# Mutating a minibinder against a bacterial VOC family protein

The target is a VOC family protein from bacteria, possibly a single domain of it.

Target sequence: MATNTPVCHFAIHADDCERALAFYRAVFGWRFVAWGPPGFWRIDTGQPGLEGALHGRHEPLSGAGMRGFECSISVADVESTCRSIERHGGQITQPPFLIEGVGRVARFTDPEGNAACAMQYLEDVVPGTFEAEP

Starting binder sequence: SEELAEELRRVLSAQREFAIKRLPPKYHEEIRELADIFFRNIEKYKDEDEKLLIAFEFHSAYLFRKFMELLRKAQ

This is the structural model for those sequences.
């Protein structure tokens, strides 16, 4: 049985969500499903186990704000992963904390300054890998 | 912050109701029970905006995944 650390979640933050939706639909054929109130969507890229979100920014990011996708990586042991991140030149910016019902998660920056999360899901909460059938 | 926590409670409530409106009544308690856990996450971290935002991405994703699972069972 292989152990892996897939990218499990990504979020696209947008000032103009309709413009972003139109772009990703047209260029990559992604599907977007409304989820709850106006301004929130789930993203289906066609990859089992990869979950995505598109929604507004929580603070103005026009100009010099953060750009790129906010990604999360599924890991078997977030504490061990955090130690490895520090050994390999990364920094833990949010130490592991519990999301009841989901798992334990930390936020880090890599040696190039890119931010991401490491998520240790509860075993029966791990996205998608055992439910994907041809 | 209390402002962010209140915003996230509104979003979570809307997501819960979105799911409930589209599912047969026999699945409503399962959605409500899961959402209740996530309301507790919001209360737990209401003074820590980074934790609130991180937690929200994941519980929003999982609530949607549960909704889709139940929707498929209903068809």
């Amino acid at each position: 049985m292989a152990t892996n650390t897939p990218v499990c979640h990504f979020a696209i933050h947008a000032d103009d969500c309709e413009r972003a939706l139109a772009f990703y639909r047209a260029v990559f054929g992604w599907r977007f499903v409304a989820w709850g109130p106006p301004g929130f969507w789930r993203i289906d890229t066609g990859q089992p186990g990869l979950e995505g979100a598109l929604h507004g920014r929580h603070e103005p990011l026009s100009g010099a704000g953060m750009r790129g996708f906010e990604c999360s990586i599924s890991v078997a042991d977030v504490e061990s992963t955090c130690r490895s991140i520090e050994r390999h030149g990364g920094q833990i910016t949010q130490p592991p904390f519990l999301i009841e019902g989901v798992g334990r998660v930390a936020r880090f920056t890599d040696p190039e300054g890119n931010a991401a999360c490491a998520m240790q899901y509860l075993e029966d909460v791990v996205p998608g890998t055992f439910e994907a059938e041809p | 912050s209390e402002e962010l926590a209140e915003e996230l409670r509104r979003v979570l409530s809307a997501q819960r109701e979105f799911a409930i409106k589209r599912l047969p009544p026999k699945y409503h308690e399962e959605i409500r029970e899961l959402a209740d856990i996530f309301f507790r996450n919001i209360e737990k971290y209401k003074d820590e905006d980074e934790k609130l935002l991180i937690a929200f991405e994941f519980h929003s994703a999982y609530l949607f995944r549960k909704f889709m699972e139940l929707l498929r069972k209903a068809q």

All structures and mutation effects described here come from computation, and none has been measured in an experiment.

## Trial 1: Alanine 14 to glutamate

Changing alanine 14 to glutamate in the binder's first helix is predicted to be harmless. The alanine rests against Gly36 and Pro37 in a target loop, while the glutamate keeps only the Pro37 contact. Its carboxylate finds no partner, which may be why the extra length brings no benefit. The starting design remains the baseline.

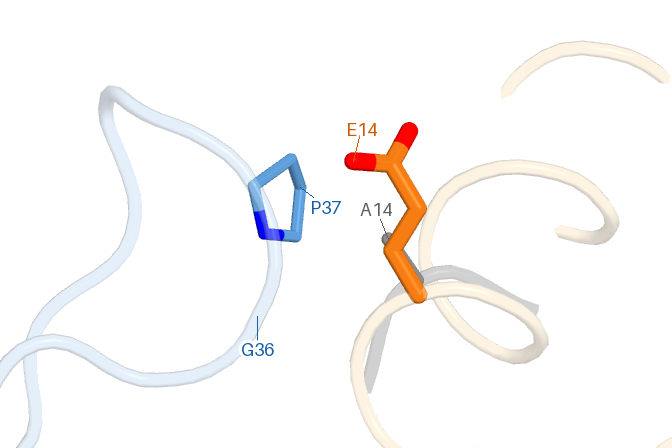
Alanine 14 to glutamate beside target Gly36 and Pro37, with the old side chain in gray, the new one in orange and target residues in blue. Dashes in these pictures mark polar contacts in a single prediction; the text follows the consensus of the predictions, so the two can differ.

## Trial 2: Asparagine 41 to histidine and tyrosine 45 to lysine

With asparagine 41 changed to histidine and tyrosine 45 to lysine, both in the second helix, the modelled interaction gets weaker. The original residues lie along the target strand from Phe97 to Glu100, with Asn41 hydrogen bonding to the backbone of Glu100 and Tyr45 to that of Leu98. The histidine touches only Ile99, and the lysine just grazes Phe97.

Binder Lys44 takes over a salt bridge to target Glu100 from binder Arg40. The lost backbone bonds are a likely cost, though the mutations cannot be judged separately. Neither is kept.

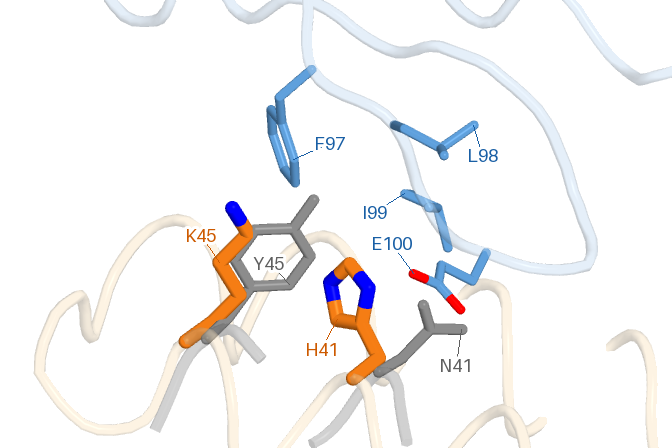
Asparagine 41 to histidine and tyrosine 45 to lysine, with target Phe97, Leu98, Ile99 and Glu100.

## Trial 3: Phenylalanine 67 to tryptophan

Mutating phenylalanine 67 to tryptophan in the third helix gives a design that scores level with the baseline. Either ring leans on target Trp35, and the larger one reaches nothing new. Phenylalanine seems to supply enough aromatic surface already, and it stays.

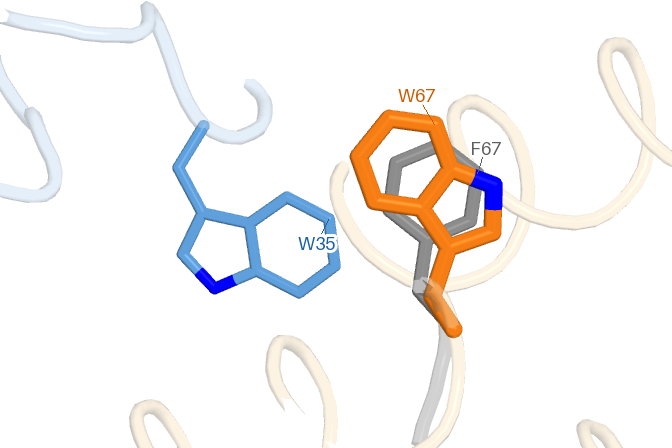
Phenylalanine 67 to tryptophan next to target Trp35.

## Trial 4: Lysine 51 to valine

Lysine 51 to valine, in the third helix, makes a poorer predicted binder. Both side chains contact target Gln94 and Phe97, although binder Ile54 loses touch with Gln94 in the mutant. That also happens in trial 3 without penalty, so the contacts do not explain the result. Valine's low helix propensity may contribute. The lysine is retained.

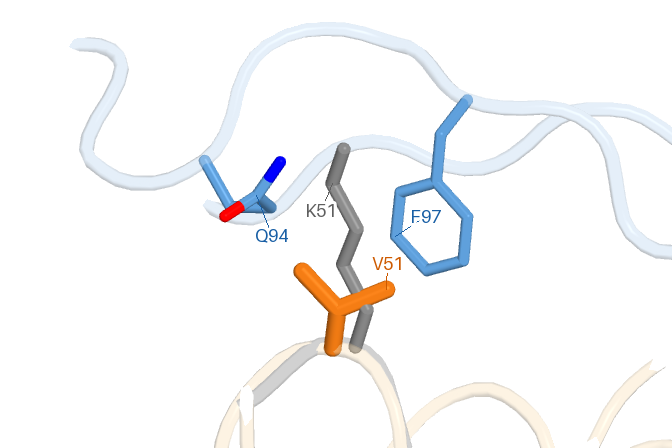
Lysine 51 to valine, with target Gln94 and Phe97.

## Trial 5: Tyrosine 62 to serine

Replacing tyrosine 62 with serine in the third helix leaves predicted binding about the same. The tyrosine lies against target Val125, whereas the small serine only brushes Val102. Binder Arg65 also loses its hydrogen bond to the backbone of Val125. New contacts, including binder Phe56 with target Phe40, may compensate. The baseline is unchanged.

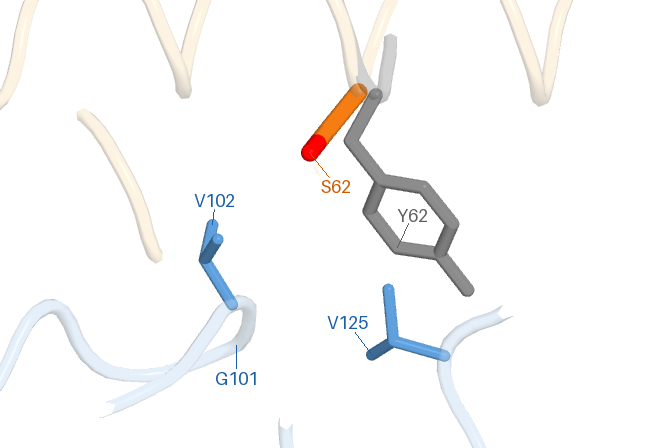
Tyrosine 62 to serine, with target Gly101, Val102 and Val125.

## Trial 6: Glutamate 50 to phenylalanine and phenylalanine 64 to leucine

Together, glutamate 50 to phenylalanine and phenylalanine 64 to leucine are predicted to be harmless. Both sit in the third helix. Position 50 trades a salt bridge with target Arg107 for ring contact with Gln94 and Arg107. At 64, leucine still meets target Trp35 and Arg42 but falls short of Val33. Each may be tolerated, or a gain may hide a loss. The pair is not adopted.

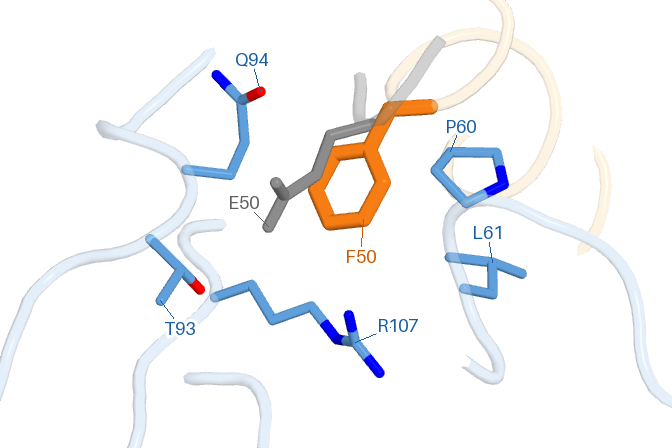
Glutamate 50 to phenylalanine, with target Thr93, Gln94 and Arg107.

## Trial 7: Glutamine 15 to methionine and lysine 44 to arginine

The design carrying glutamine 15 to methionine and lysine 44 to arginine scores above the baseline. In the first helix, the glutamine touches target Trp35 and Gly36, and the flexible, nonpolar methionine extends that contact to Pro37 and Phe40. In the second helix, a lysine that only skims target Leu98 becomes an arginine forming a salt bridge with Glu100. Binder Ser60 also gains a hydrogen bond to target Arg42.

Both mutations suit their surroundings, one largely hydrophobic and the other acidic, but their shares of the gain are unknown. Both enter the new baseline.

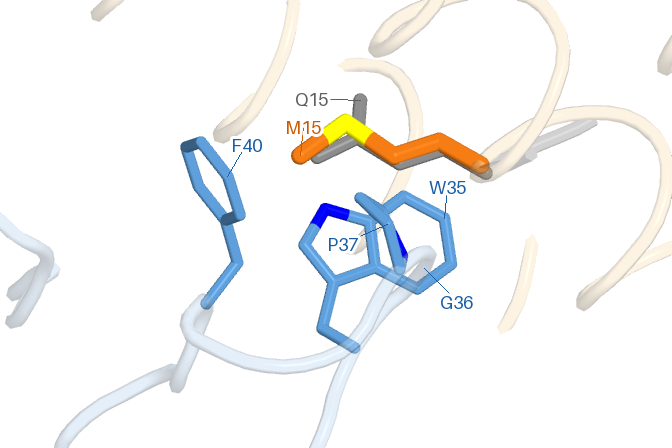
Glutamine 15 to methionine, with target Trp35, Gly36, Pro37 and Phe40.

## Trial 8: Phenylalanine 58 to leucine

Phenylalanine 58 to leucine, midway along the third helix, is predicted to be harmful. The ring sits among Ser72, Ile99, Met119 and Tyr121 on the target's strands. Leucine keeps Ile99 and Met119 but touches His9 and Val105 in place of the others. Nearby, binder Ser60 loses its backbone hydrogen bond to target Trp35 and its bond to Arg42. A broad, flat ring probably fills this site better, and Phe58 stays.

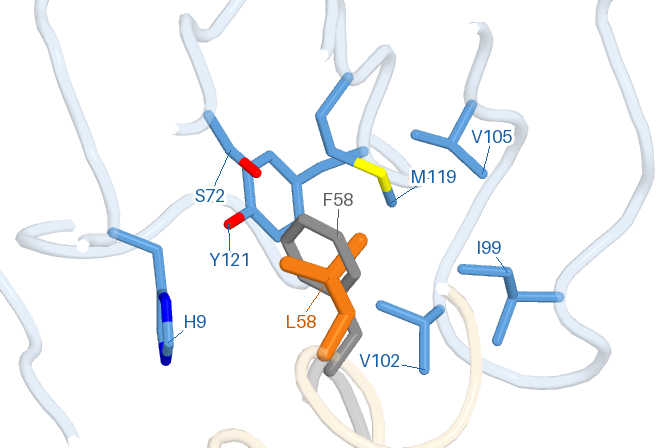
Phenylalanine 58 to leucine among target His9, Ser72, Ile99, Val105, Met119 and Tyr121.

## Trial 9: Leucine 4 to valine and alanine 61 to leucine

Combining leucine 4 to valine with alanine 61 to leucine makes binding less likely, by the model. In the first helix, position 4 moves from a faint contact with target Leu61 to a firmer one with Pro60. In the third, the alanine hardly reaches target His9, Arg42 and Glu51, while the leucine presses against them.

Binder Leu53 and Glu57 lose close contact with target His58 and His55, respectively. Nonpolar bulk in a polar spot may be displacing the helix, although the valine could also matter. Both mutations are dropped.

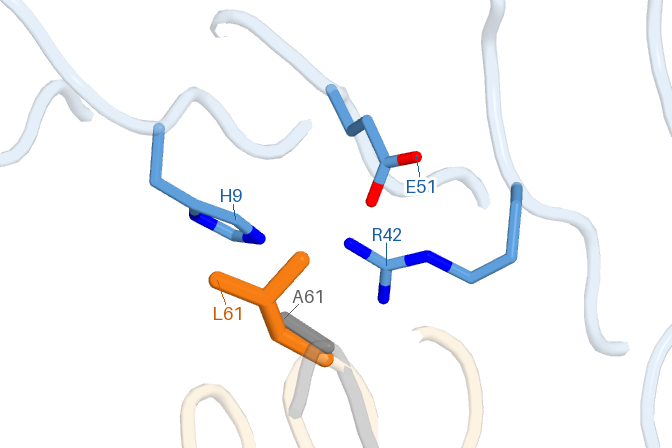
Alanine 61 to leucine, with target His9, Arg42 and Glu51.

## Trial 10: Arginine 40 to serine and glutamate 50 to methionine

A design with arginine 40 to serine and glutamate 50 to methionine scores below the baseline. The serine, in the second helix, has no lasting contact where the arginine paired with target Glu100. The methionine, in the third, lies against target Gln94 and Arg107 but cannot keep the salt bridge to Arg107. Since that bridge is lost without net penalty in trial 6, suspicion leans toward position 40, though neither trial isolates it. The baseline stands.

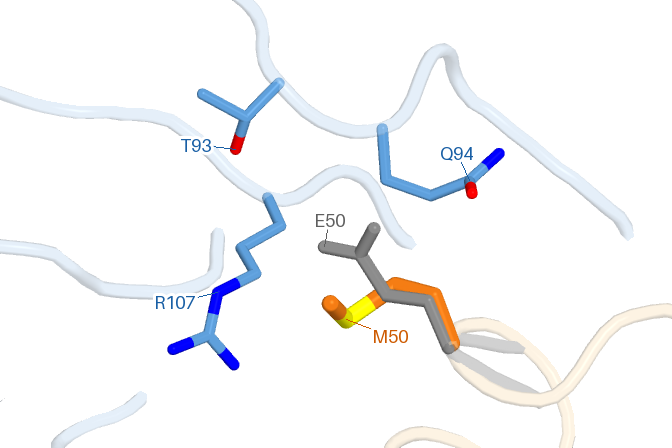
Glutamate 50 to methionine, with target Thr93, Gln94 and Arg107.

## Trial 11: Alanine 61 to lysine

When alanine 61 alone is changed to lysine, the modelled interaction weakens. The lysine goes well beyond the alanine's light contacts, hydrogen bonding to target Tyr121 and the backbone of Cys8. Farther away, however, binder Phe18 parts from target Ala34, and binder Tyr45 from target Leu98. Together with trial 9, this suggests that a large residue here, whether charged or nonpolar, disturbs how the binder sits. Alanine is retained.

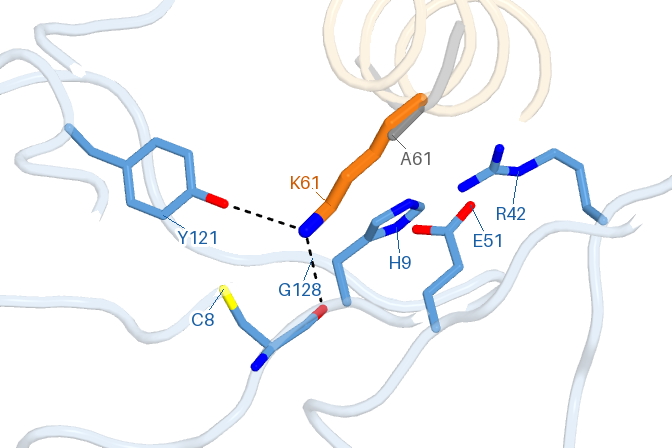
Alanine 61 to lysine, with target Cys8, His9, Arg42, Glu51 and Tyr121.

## Trial 12: Glutamate 57 to proline

Glutamate 57 to proline yields a poorer predicted binder. The glutamate contacts target His9 and hydrogen bonds to His55, though it also lies near the like-charged Glu70. Proline removes that repulsion but gives up the hydrogen bond and makes only glancing contact with His9 and Arg42. Lacking a backbone NH, it may also distort the third helix, so the loss need not reflect the glutamate's contacts alone. The mutation is discarded.

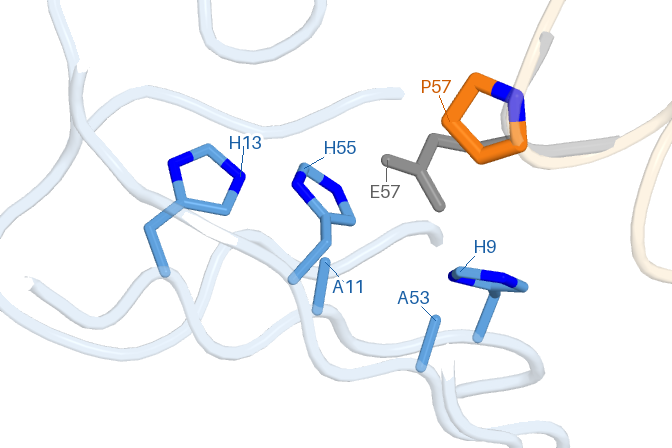
Glutamate 57 to proline, with target His9, His13 and His55.

## Trial 13: Valine 11 to glutamate

Valine 11 to glutamate, in the first helix, is predicted to be helpful. The valine contacts target Pro37 and Phe40. The glutamate leaves Phe40 but stays against Pro37 and reaches the loop residue His58, with which it forms a hydrogen bond. Binder Leu8 also comes into contact with His58. Unlike the glutamate tried at 14, this one finds a polar partner, which plausibly explains the gain. It joins Met15 and Arg44 in the baseline.

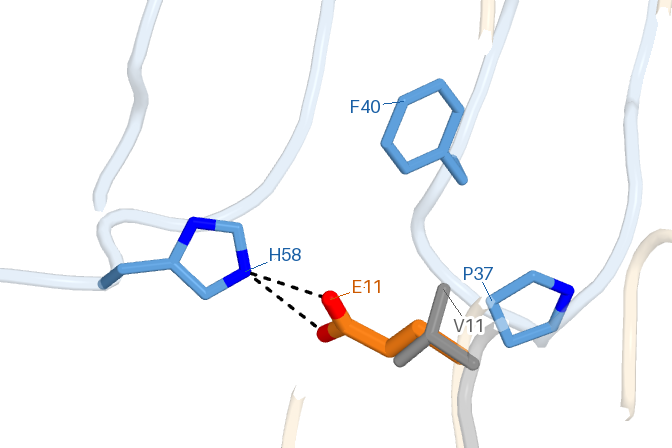
Valine 11 to glutamate, with target Pro37, Phe40 and His58.

## Trial 14: Alanine 19 to glutamate and phenylalanine 64 to arginine

Introducing alanine 19 to glutamate along with phenylalanine 64 to arginine is predicted to be harmful. These positions, in the first and third helices, touch target Trp35 before and after, but the arginine loses the phenylalanine's contact with Val33. Binder Glu11 also loses its hydrogen bond to target His58, and binder Met15 slips off target Phe40. Charged groups may suit the tryptophan's surroundings poorly, particularly an arginine beside target Arg42, but either mutation could be responsible. Neither is carried forward.

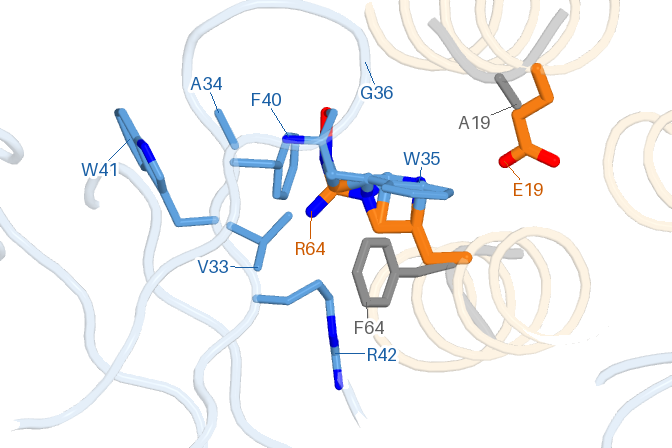
Alanine 19 to glutamate and phenylalanine 64 to arginine, with target Val33, Trp35 and Arg42.

## Trial 15: Phenylalanine 38 to histidine

The mutant with phenylalanine 38 to histidine, in the second helix, scores below the baseline. The phenylalanine rests on target Val102, which the smaller, more polar histidine scarcely reaches. No other contact changes, so the loss of hydrophobic packing is the simplest explanation. Phe38 stays.

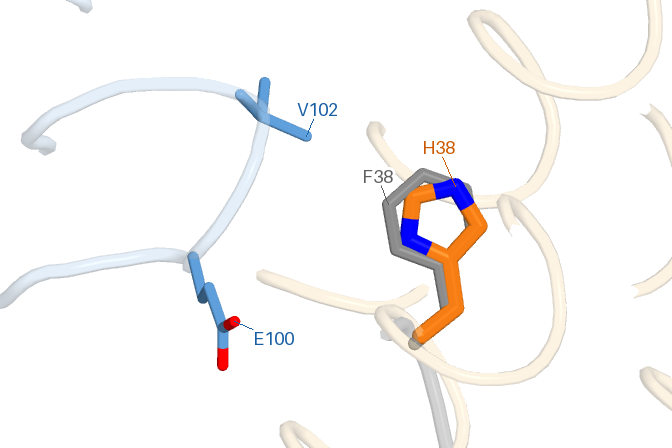
Phenylalanine 38 to histidine, with target Glu100 and Val102.

## Trial 16: Tyrosine 62 to serine

Tyrosine 62 to serine, now made on the updated baseline, has little effect on predicted binding. As in trial 5, the contact with target Val125 disappears, along with the bond from binder Arg65 to its backbone. Meanwhile, binder Phe56 meets target His55 and binder Phe64 meets target Phe130. The same result on both backgrounds suggests that the ring is dispensable, but with nothing gained the tyrosine remains.

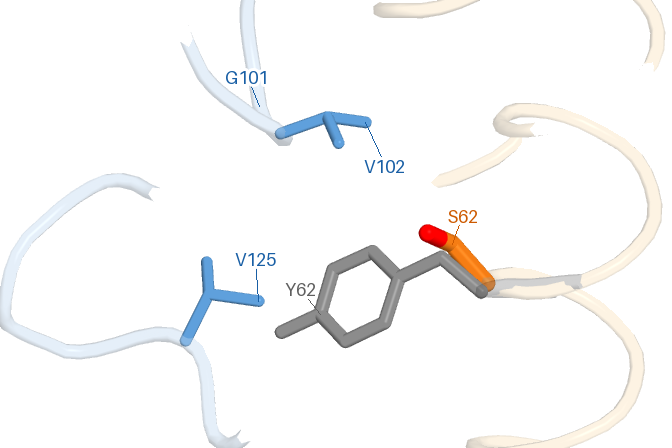
Tyrosine 62 to serine on the updated baseline, with target Gly101, Val102 and Val125.

## Trial 17: Asparagine 41 to glutamate

With asparagine 41 changed to glutamate, the modelled interaction gets much weaker. The glutamate preserves the contacts with target Ile99 and Glu100, including the backbone hydrogen bond, but places a negative charge beside Glu100. Binder Arg40 and Arg44 both lose their salt bridges to that residue. Repulsion and the broken charge pairing probably account for the large drop, and the mutation is rejected.

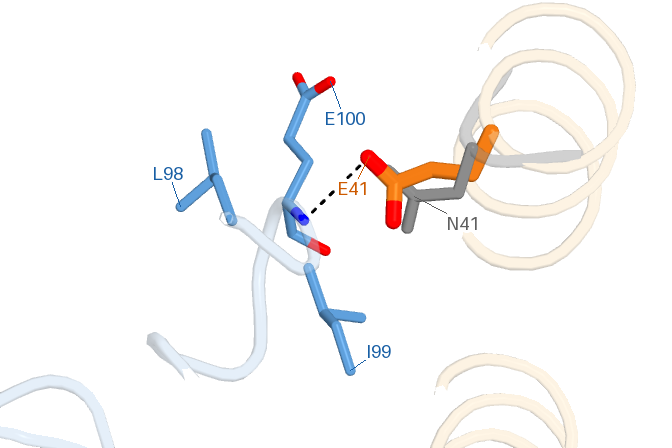
Asparagine 41 to glutamate, with target Leu98, Ile99 and Glu100.

## The final design and what the target favors

The best design is the one from trial 13, carrying valine 11 to glutamate, glutamine 15 to methionine and lysine 44 to arginine. It scores far above the starting design, and its interface is predicted with confidence.

Final binder sequence: SEELAEELRRELSAMREFAIKRLPPKYHEEIRELADIFFRNIERYKDEDEKLLIAFEFHSAYLFRKFMELLRKAQ

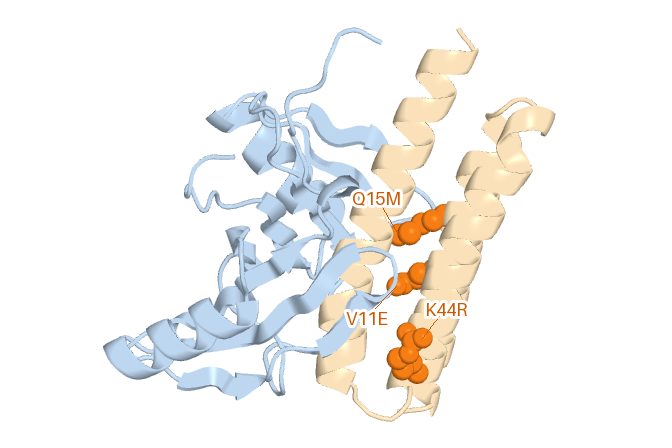
The final complex, with the target in pale blue, the binder in pale orange and the side chains that differ from the start as orange spheres.

Around target Trp35, Pro37 and Phe40, the predictions favor mostly nonpolar side chains, such as binder Met15, Phe18, Leu63, Phe64 and Phe67. At the edge of this patch, glutamate at 11 is preferred to valine, apparently because it can hydrogen bond to target His58.

Along the target stretch from Phe97 to Val102, they favor arginines at binder positions 40 and 44 facing Glu100, a neutral asparagine at 41 and tyrosine at 45 bonding to the backbone, and phenylalanine at 38 against Val102. Of these, only 38 and 41 are tested alone.

In the third helix, the model prefers an aromatic ring at 58, a small residue at 61, lysine over valine at 51 and glutamate over proline at 57. Positions 14, 62 and 67 tolerate the substitutions tried.

The predictions argue against proline within the third helix, bulk at 61 and, less certainly, new charges at 19 and 64 beside target Trp35. Above all, they disfavor a negative charge at binder position 41, next to target Glu100.